# Side-chain changes in a minibinder against a DUF892 family protein

The starting design is an 82-residue minibinder that lays its β-sheet against a mostly helical surface of a DUF892 family protein from Geobacteraceae. All structures and binding changes here come from a computational model of the interface, and none is measured.

Target sequence: MANKPIAIYLNDHLAGSVTALQILDSLLKRQTGTTLERALAELRSEIADDRRELEILMARLHIPESSTRKTAAWFSEKLYELKAQVDDPSGQLFLLEALDTLSIGIEGKALLWKALDAAAKSVHALQGMEYDYLIQRAAAQRNLVEKMRLRAARSALANGT

Starting binder: DTLVIKLSPYYKNKDGKKSVEVDFTIVKRKDGTFYVSAIIVVEDDDDPDDDDVISASSDGVPLSQLEEVIEEVIEEAKELIE

Modelled complex:
């Protein structure tokens, strides 16, 4: 049955990845025509690819995907709260806090790959994935988010932008 | 053993007012091709709020083209601060 610890763990991370893509979709709408648009689109493409890797693994393990995981609720609620903010006329606080949330999510993905890599030493069904590569991709993704976050912080937190 | 190369070349323009850094992450894949990630960060001393962040990545880069891909990204980055 799909309530085994590995099924729970993978579905928790899958739900988080769905929310990360929703955050990126919201960012892309707000950053249309800006220099960040291309960087955010590239990031979205890579995160979508990482979600597909997780889905392929889950299919190989015969673990059904769950659409009702409460683990993603925090990220979804945070995105809703950011969209409702009324004291952000430039949109720079939304950008900063959405990137904060995204950075947390990407680190969660890195933790996923590291945990699976560790378990693969004794679980043959987890072998064959390129965990080191996926870990390095997540690190590059978080570095990109960090560069954008700090740029947004300079604007959002310096009164009058 | 996964081969990972990280390098961050840095350049300034002629008058020293603009700079660019390119953060590369290069990973050799199992099939012998390379994943190349580049984050280009532009800084403008006269207008720090006009700093820029550009990202590009490529997967499936054969070894025979790796140097060319890296050089092209660096040349594009240098053009941003001309």
């Amino acid at each position: 049955m799909a309530n085994k610890p590995i099924a729970i763990y993978l579905n928790d991370h899958l739900a988080g990845s769905v929310t990360a893509l929703q955050i990126l979709d919201s960012l892309l709408k707000r950053q249309t025509g800006t220099t960040l648009e291309r960087a955010l689109a590239e990031l979205r493409s890579e995160i979508a690819d990482d979600r597909r890797e997780l889905e392929i693994l889950m299919a190989r393990l015969h673990i059904p995907e769950s659409s009702t995981r409460k683990t993603a609720a925090w990220f979804s609620e945070k995105l809703y709260e950011l969209k409702a903010q009324v004291d952000d006329p430039s949109g720079q606080l939304f950008l900063l806090e959405a990137l904060d949330t995204l950075s947390i999510g990407i680190e969660g993905k890195a933790l996923l790959w590291k945990a699976l890599d560790a378990a693969a030493k004794s679980v043959h069904a987890l072998q064959g994935m390129e965990y080191d590569y996926l870990i390095q991709r997540a690190a590059a993704q978080r570095n990109l988010v960090e560069k954008m976050r700090l740029r947004a912080a300079r604007s959002a937190l310096a009164n009058g932008t | 053993d996964t081969l990972v190369i990280k390098l961050s070349p840095y350049y300034k323009n002629k008058d020293g007012k603009k700079s660019v850094e390119v953060d590369f992450t290069i990973v050799k894949r199992k099939d012998g091709t390379f994943y190349v990630s580049a984050i280009i960060v532009v800084e403008d001393d006269d207008d720090p709020d006009d700093d820029d962040v550009i990202s590009a990545s490529s997967d499936g880069v054969p070894l025979s083209q790796l140097e060319e891909v890296i050089e092209e990204v660096i040349e594009e980055a240098k053009e941003l601060i001309e």

The binder's first strand meets the target's Gln136, while its third and fourth strands cover the stretch from Glu130 to Lys147. The fifth strand reaches target residues Thr35, Ala39, Glu42 and Glu46, along with Leu144 to Met148, and an acidic binder loop sits by Arg151 and Arg154. Each mutant is compared with the parent sequence, meaning the best design so far.

## R29V

In terms of predicted binding, R29V is a step backward from the parent sequence. The binder's Arg29, on strand 3, forms a salt bridge with the target's Glu130 and both hydrogen-bonds to and packs against Tyr133. Valine keeps only the packing, and the binder's Lys6 also loses its hydrogen bond to Gln136. New contacts from binder residues Tyr35, Ile39 and Asp50 apparently don't compensate.

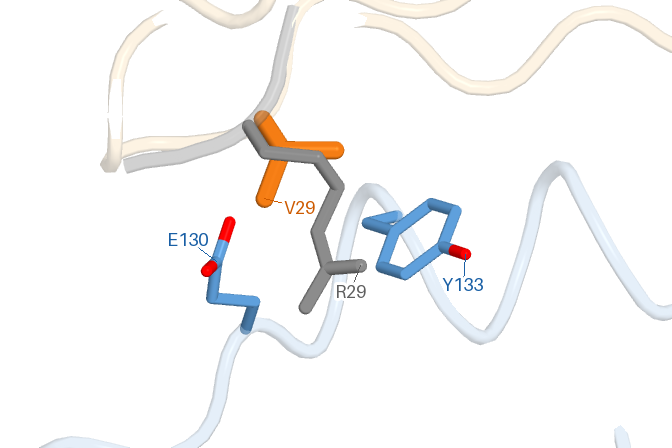
R29V near the target's Glu130 and Tyr133, with the old side chain in gray, the new one in orange and target residues in blue. In every panel, a dashed line is a polar contact in that particular model; the discussion ignores those that don't recur across predictions.

## R29K

For binding to the target, R29K is predicted to be harmful. Lysine retains the charge and rests against the target's Glu130 and Tyr133, but makes neither the salt bridge nor the hydrogen bond. The binder's Lys6 again lets go of Gln136. Positive charge alone seems insufficient, and arginine's reach and flat guanidinium group probably matter.

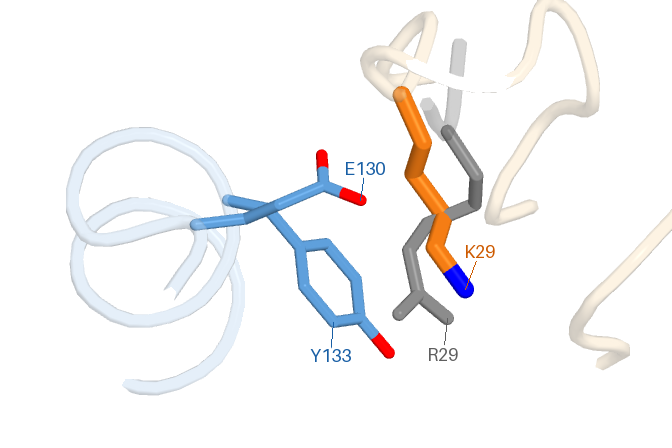
R29K beside the target's Glu130 and Tyr133.

## T2S

The computed consequence of T2S is preserved binding, so the parent sequence stays. The binder's Thr2, near the N-terminus, touches and hydrogen-bonds to the target's Asp132. Serine keeps the touch without the bond, and the binder's Arg29 loses its hydrogen bond to Tyr133. Both bonds look dispensable here.

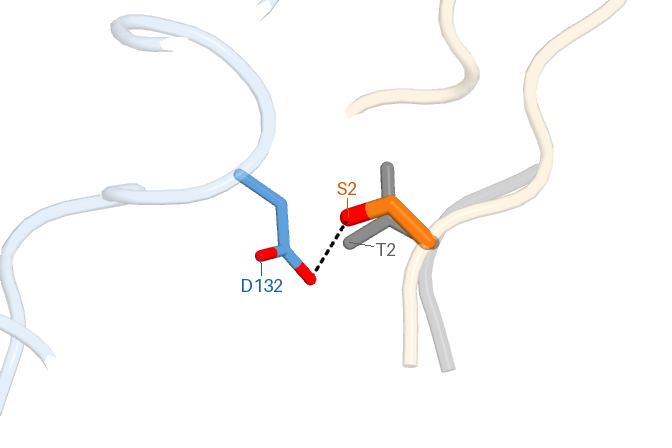
T2S beside the target's Asp132.

## D52E

D52E makes no real difference to predicted complex formation and is not kept. On strand 5, the binder's Asp52 hydrogen-bonds to and leans on the target's Thr35. The longer glutamate finds no lasting partner, while the binder's Asp50 gains a salt bridge to Arg151. Either the Thr35 contact is worth little or the new bridge offsets its loss.

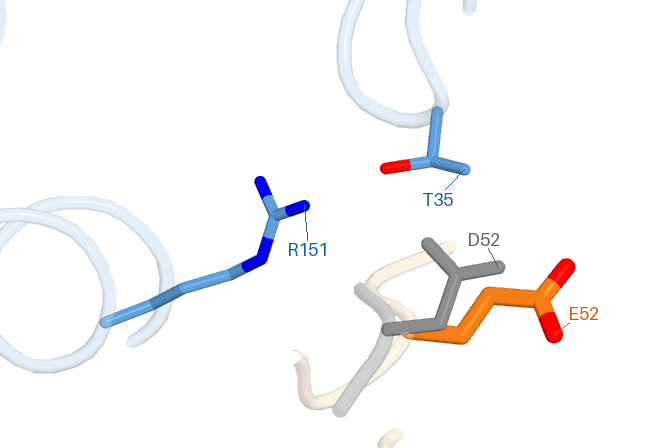
D52E with the target's Thr35 and Arg151.

## V53E

In terms of predicted binding, V53E is a large step backward. The binder's Val53, also on strand 5, packs against the target's Lys147 and Met148. With glutamate, the model cannot place the binder reliably. A nearby lysine might seem to invite an acid, but this spot probably needs nonpolar packing, and burying a carboxylate is costly.

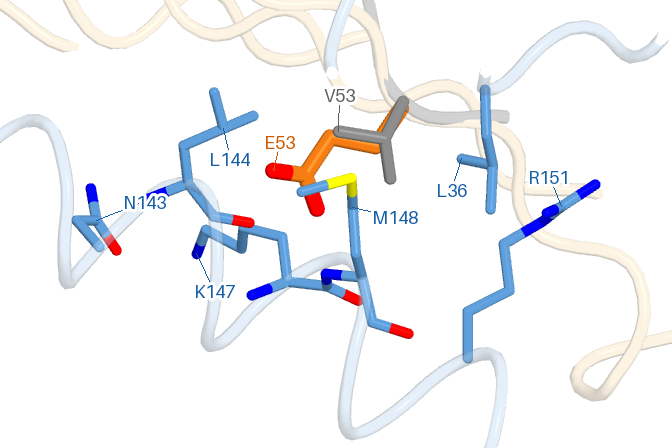
V53E laid onto the earlier design's pose, among the target's Leu144, Lys147, Met148 and Arg151.

## V4L

For predicted binding, V4L is inconsequential, and valine stays. Both side chains pack against the target's Gln136 from strand 1. With leucine, the binder loses the hydrogen bonds from Lys6 to Gln136 and from Arg29 to Tyr133, yet the extra bulk seems tolerated.

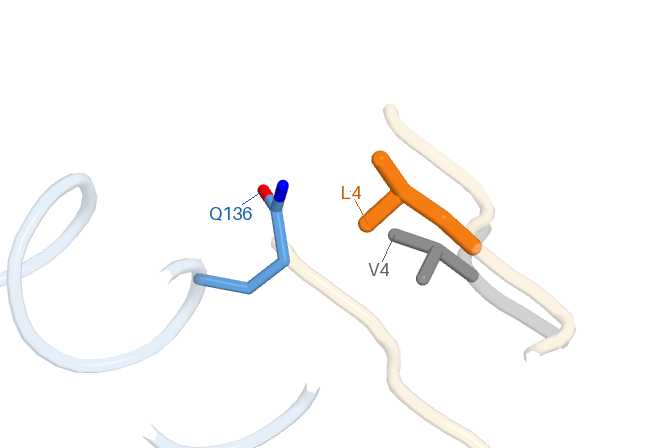
V4L beside the target's Gln136.

## Y35E

The computed consequence of Y35E is greatly weakened binding. The binder's Tyr35, on strand 4, lies against the target's Tyr133 and Arg137 and hydrogen-bonds to Glu46. The mutant has no trustworthy docked arrangement. Glutamate could in principle pair with Arg137, but it removes the ring and brings negative charge toward Glu46, either of which could hurt.

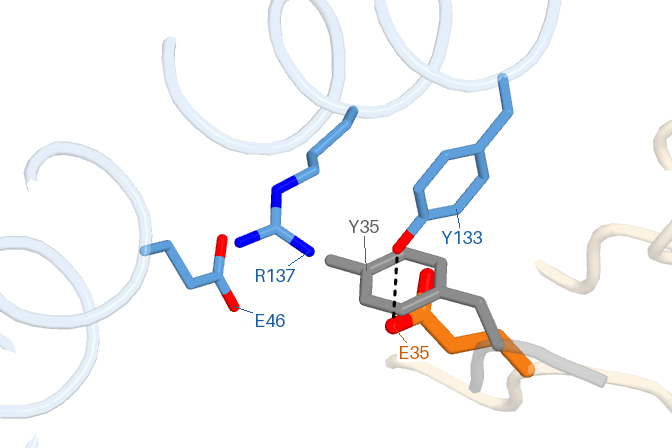
Y35E with the target's Glu46, Tyr133 and Arg137.

## D51I

D51I leaves predicted complex formation about where it was and is not adopted. The binder's Asp51, in the acidic loop, forms a salt bridge with the target's Arg154 and a backbone hydrogen bond with Arg151. Isoleucine keeps the backbone bond and packs against both arginines, apparently a fair exchange for the charge pair.

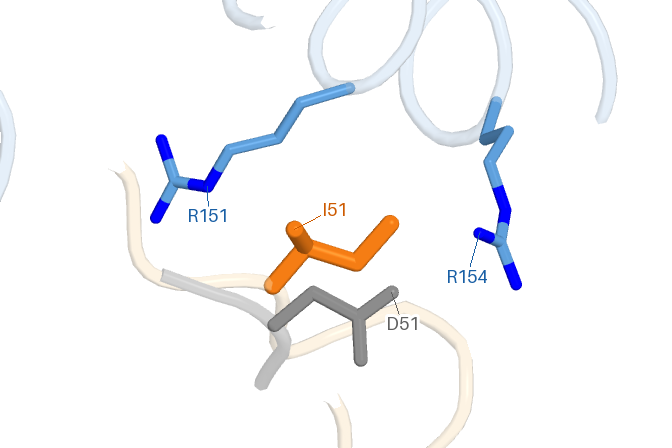
D51I beside the target's Arg151 and Arg154.

## R29S

In terms of predicted binding, R29S falls far behind the parent sequence. With serine replacing the arginine that holds the target's Glu130 and Tyr133, the binder's placement becomes uncertain. Valine and lysine at least keep packing on Tyr133. Serine is probably too small to do so, which would explain its larger penalty.

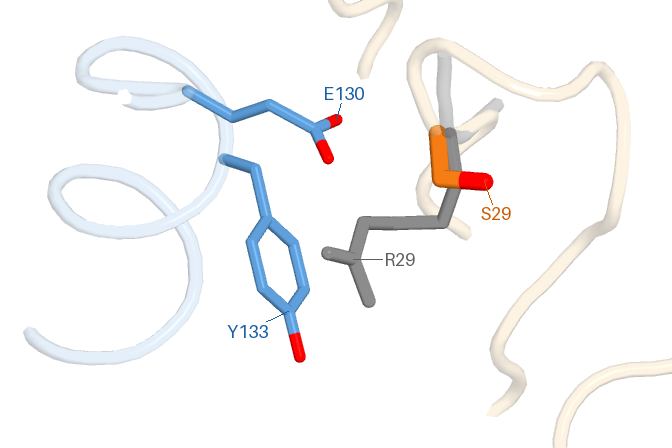
R29S laid onto the earlier design's pose, near the target's Glu130 and Tyr133.

## Y35K

For binding to the target, Y35K is predicted to be very harmful. Lysine might complement the target's Glu46, but it gives up the ring lying against Tyr133 and Arg137, and no dependable pose emerges. Since both charges fare badly here, the missing aromatic surface is the likeliest common cause.

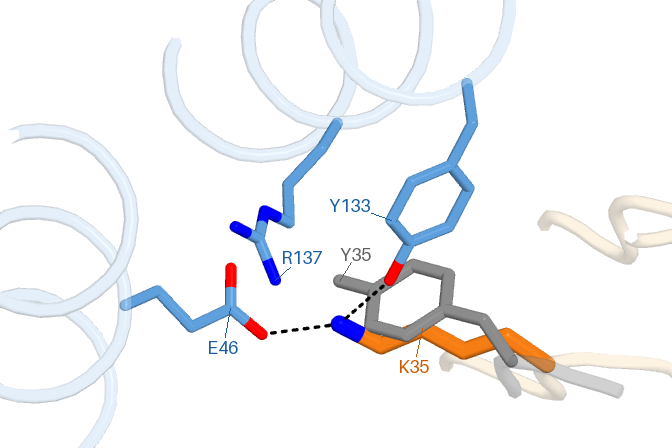
Y35K with the target's Glu46, Tyr133 and Arg137.

## K6R

The computed consequence of K6R is essentially unchanged binding, so lysine stays. The binder's Lys6, on strand 1, hydrogen-bonds to the target's Gln136, and arginine does the same. Either long, basic donor seems to serve.

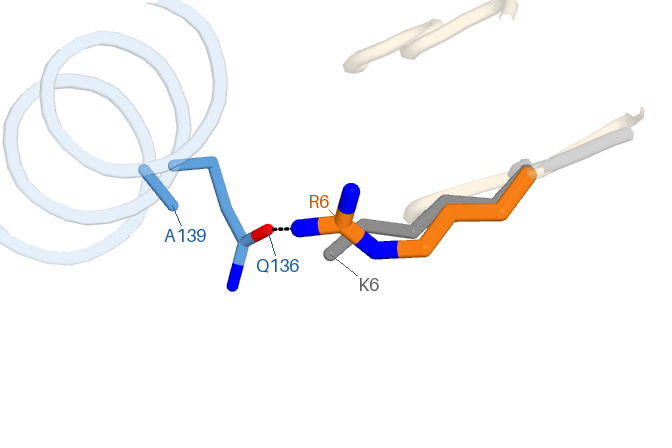
K6R near the target's Gln136 and Ala139.

## V27N

V27N brings a large predicted loss in complex formation. The binder's Val27, on strand 3, packs against the target's Tyr133 and Gln136, whereas asparagine touches only Tyr133. Hydrogen bonds also disappear from the binder's Lys6 to Gln136, Asp23 to Asn143 and Arg29 to Tyr133. Asparagine is polar and less suited to a β-strand, so it may unsettle how this whole part of the sheet sits.

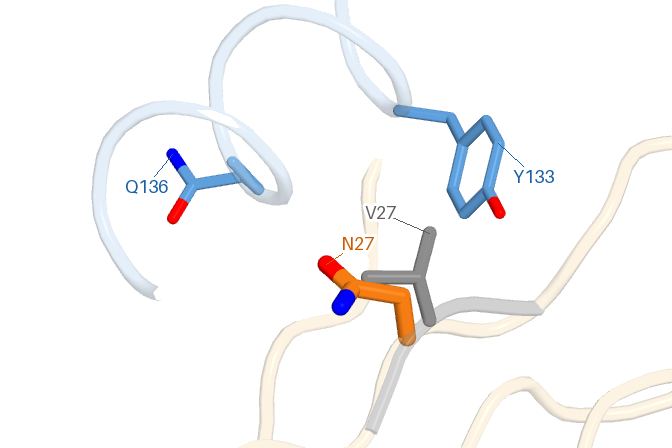
V27N beside the target's Tyr133 and Gln136.

## S57I

In terms of predicted binding, S57I is an improvement, and it becomes the parent sequence. The binder's Ser57, on strand 5, hydrogen-bonds to the target's Glu42 and Glu46, with a backbone bond to Glu42 as well. Isoleucine trades these for packing against Glu46. Water competes well for exposed hydrogen bonds, so covering the glutamate's nonpolar stem may be worth more. A β-branched side chain also suits a strand.

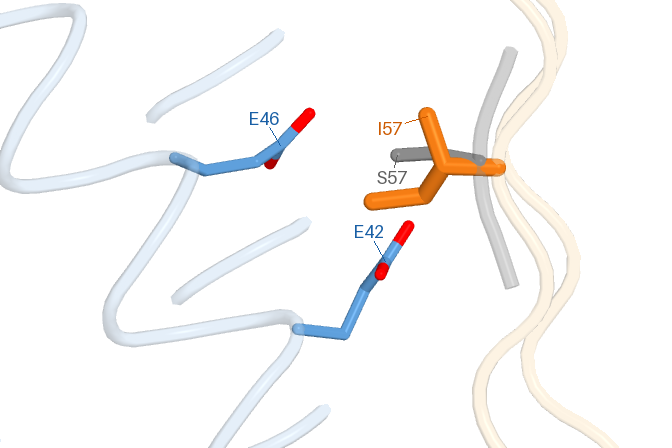
S57I beside the target's Glu42 and Glu46.

## D52E with Ile57 in place

For predicted binding, D52E is inconsequential in this background too, and aspartate stays. The contact with the target's Thr35 goes, and the binder's Asp50 again pairs with Arg151. This time a salt bridge that the new parent sequence makes, from the binder's Glu21 to the target's Lys147, is also lost. These polar contacts appear fairly interchangeable.

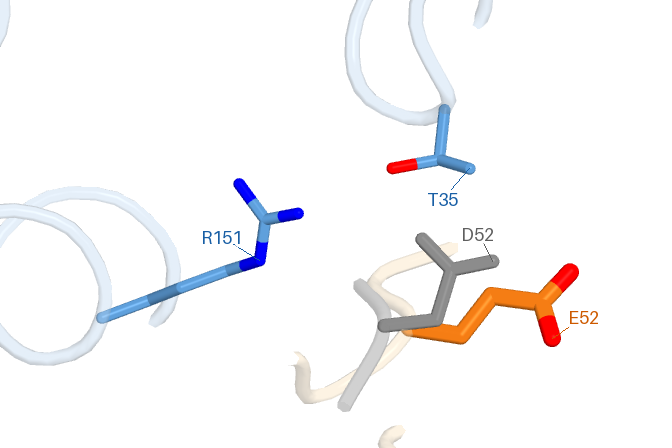
D52E in the Ile57 background, with the target's Thr35 and Arg151.

## Y10F

The computed consequence of Y10F is preserved binding, and the change is not carried forward. Neither ring makes sustained contact with the target from this position on strand 2, so removing the hydroxyl has little to affect at the interface.

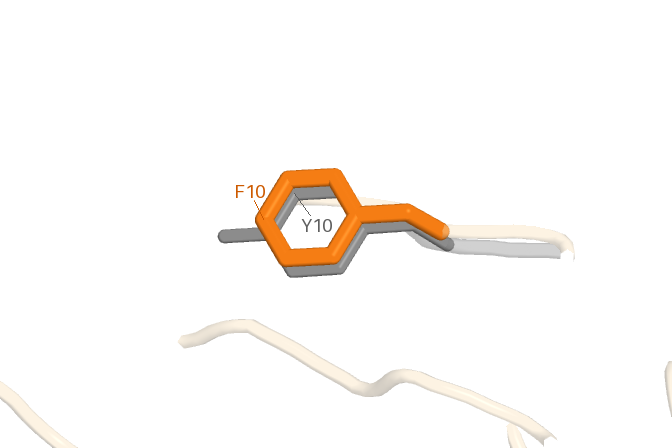
Y10F, with no target residue close enough to be drawn.

## Y35W

Y35W brings a predicted gain in complex formation and joins S57I in the parent sequence. Tryptophan keeps tyrosine's packing against the target's Tyr133 and Arg137 but drops both the hydrogen bond and the packing with Glu46. The binder's Asp52 also leaves Thr35, and Ser55 leaves Ala39. No new contact accounts for the gain. The broader indole may simply cover Tyr133 and Arg137 better, which fits the poor showing of glutamate and lysine here.

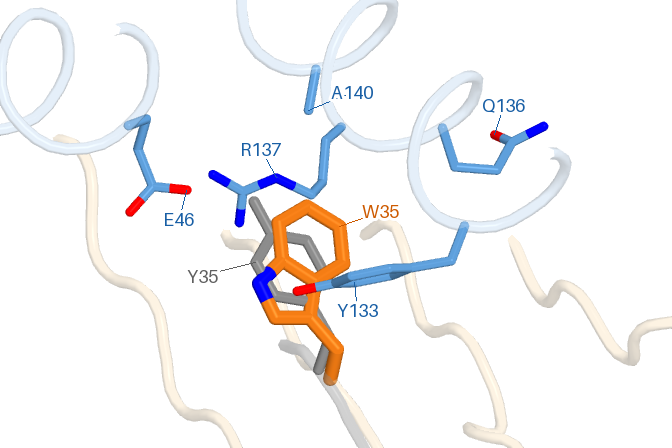
Y35W among the target's Glu46, Tyr133, Gln136, Arg137 and Ala140.

## K6L

In terms of predicted binding, K6L is a step backward, so lysine stays. Leucine cannot hydrogen-bond to the target's Gln136 and makes no stable contact in its place, although the binder's Asp52 touches Thr35 again. Arginine's earlier result suggests a preference for a long, basic side chain. The bond alone may not explain it, since V4L loses the same bond without a clear penalty.

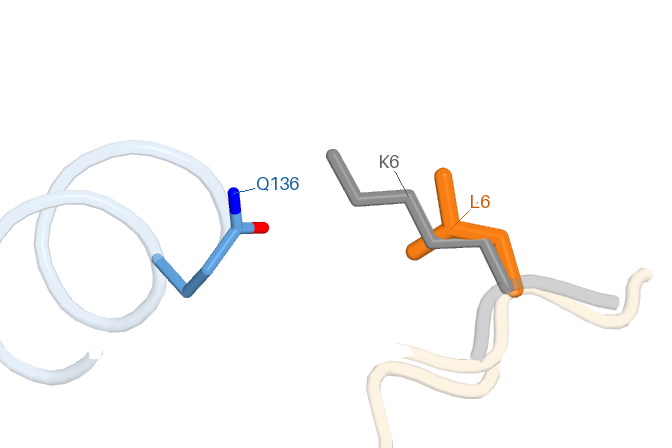
K6L near the target's Gln136.

## What this target wants from a binder

The best design overall is Y35W/S57I. It is predicted to bind far better than the starting design, with a confidently modelled interface.

Final binder: DTLVIKLSPYYKNKDGKKSVEVDFTIVKRKDGTFWVSAIIVVEDDDDPDDDDVISAISDGVPLSQLEEVIEEVIEEAKELIE

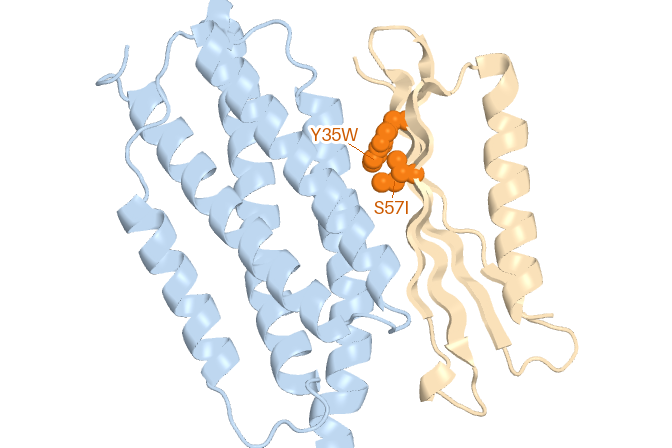
The final complex, with the target in pale blue, the binder in pale orange and the side chains that differ from the start as orange spheres.

The predictions favor a well-packed patch around the target's Tyr133. That means a large aromatic at binder position 35, preferably tryptophan, against Tyr133 and Arg137, and valine at 27 against Tyr133 and Gln136. Arginine at 29 completes the patch by pairing with Glu130.

On strand 5, they favor nonpolar, β-branched side chains even beside charged target residues: Val53 against Lys147 and Met148, and Ile57 against Glu42 and Glu46. Binder position 6 does best with lysine or arginine reaching Gln136. Positions 2, 4, 10, 51 and 52 tolerate the changes tried. The binder's Asp23, Lys30, Ile39, Val41 and Ser55 also contact the target, but their importance is untested.

The changes to avoid, according to the predictions, are a charge at 35, an acid at 53, asparagine at 27, leucine at 6 and shorter replacements for Arg29. On this surface, close packing generally appears to count for more than keeping every hydrogen bond.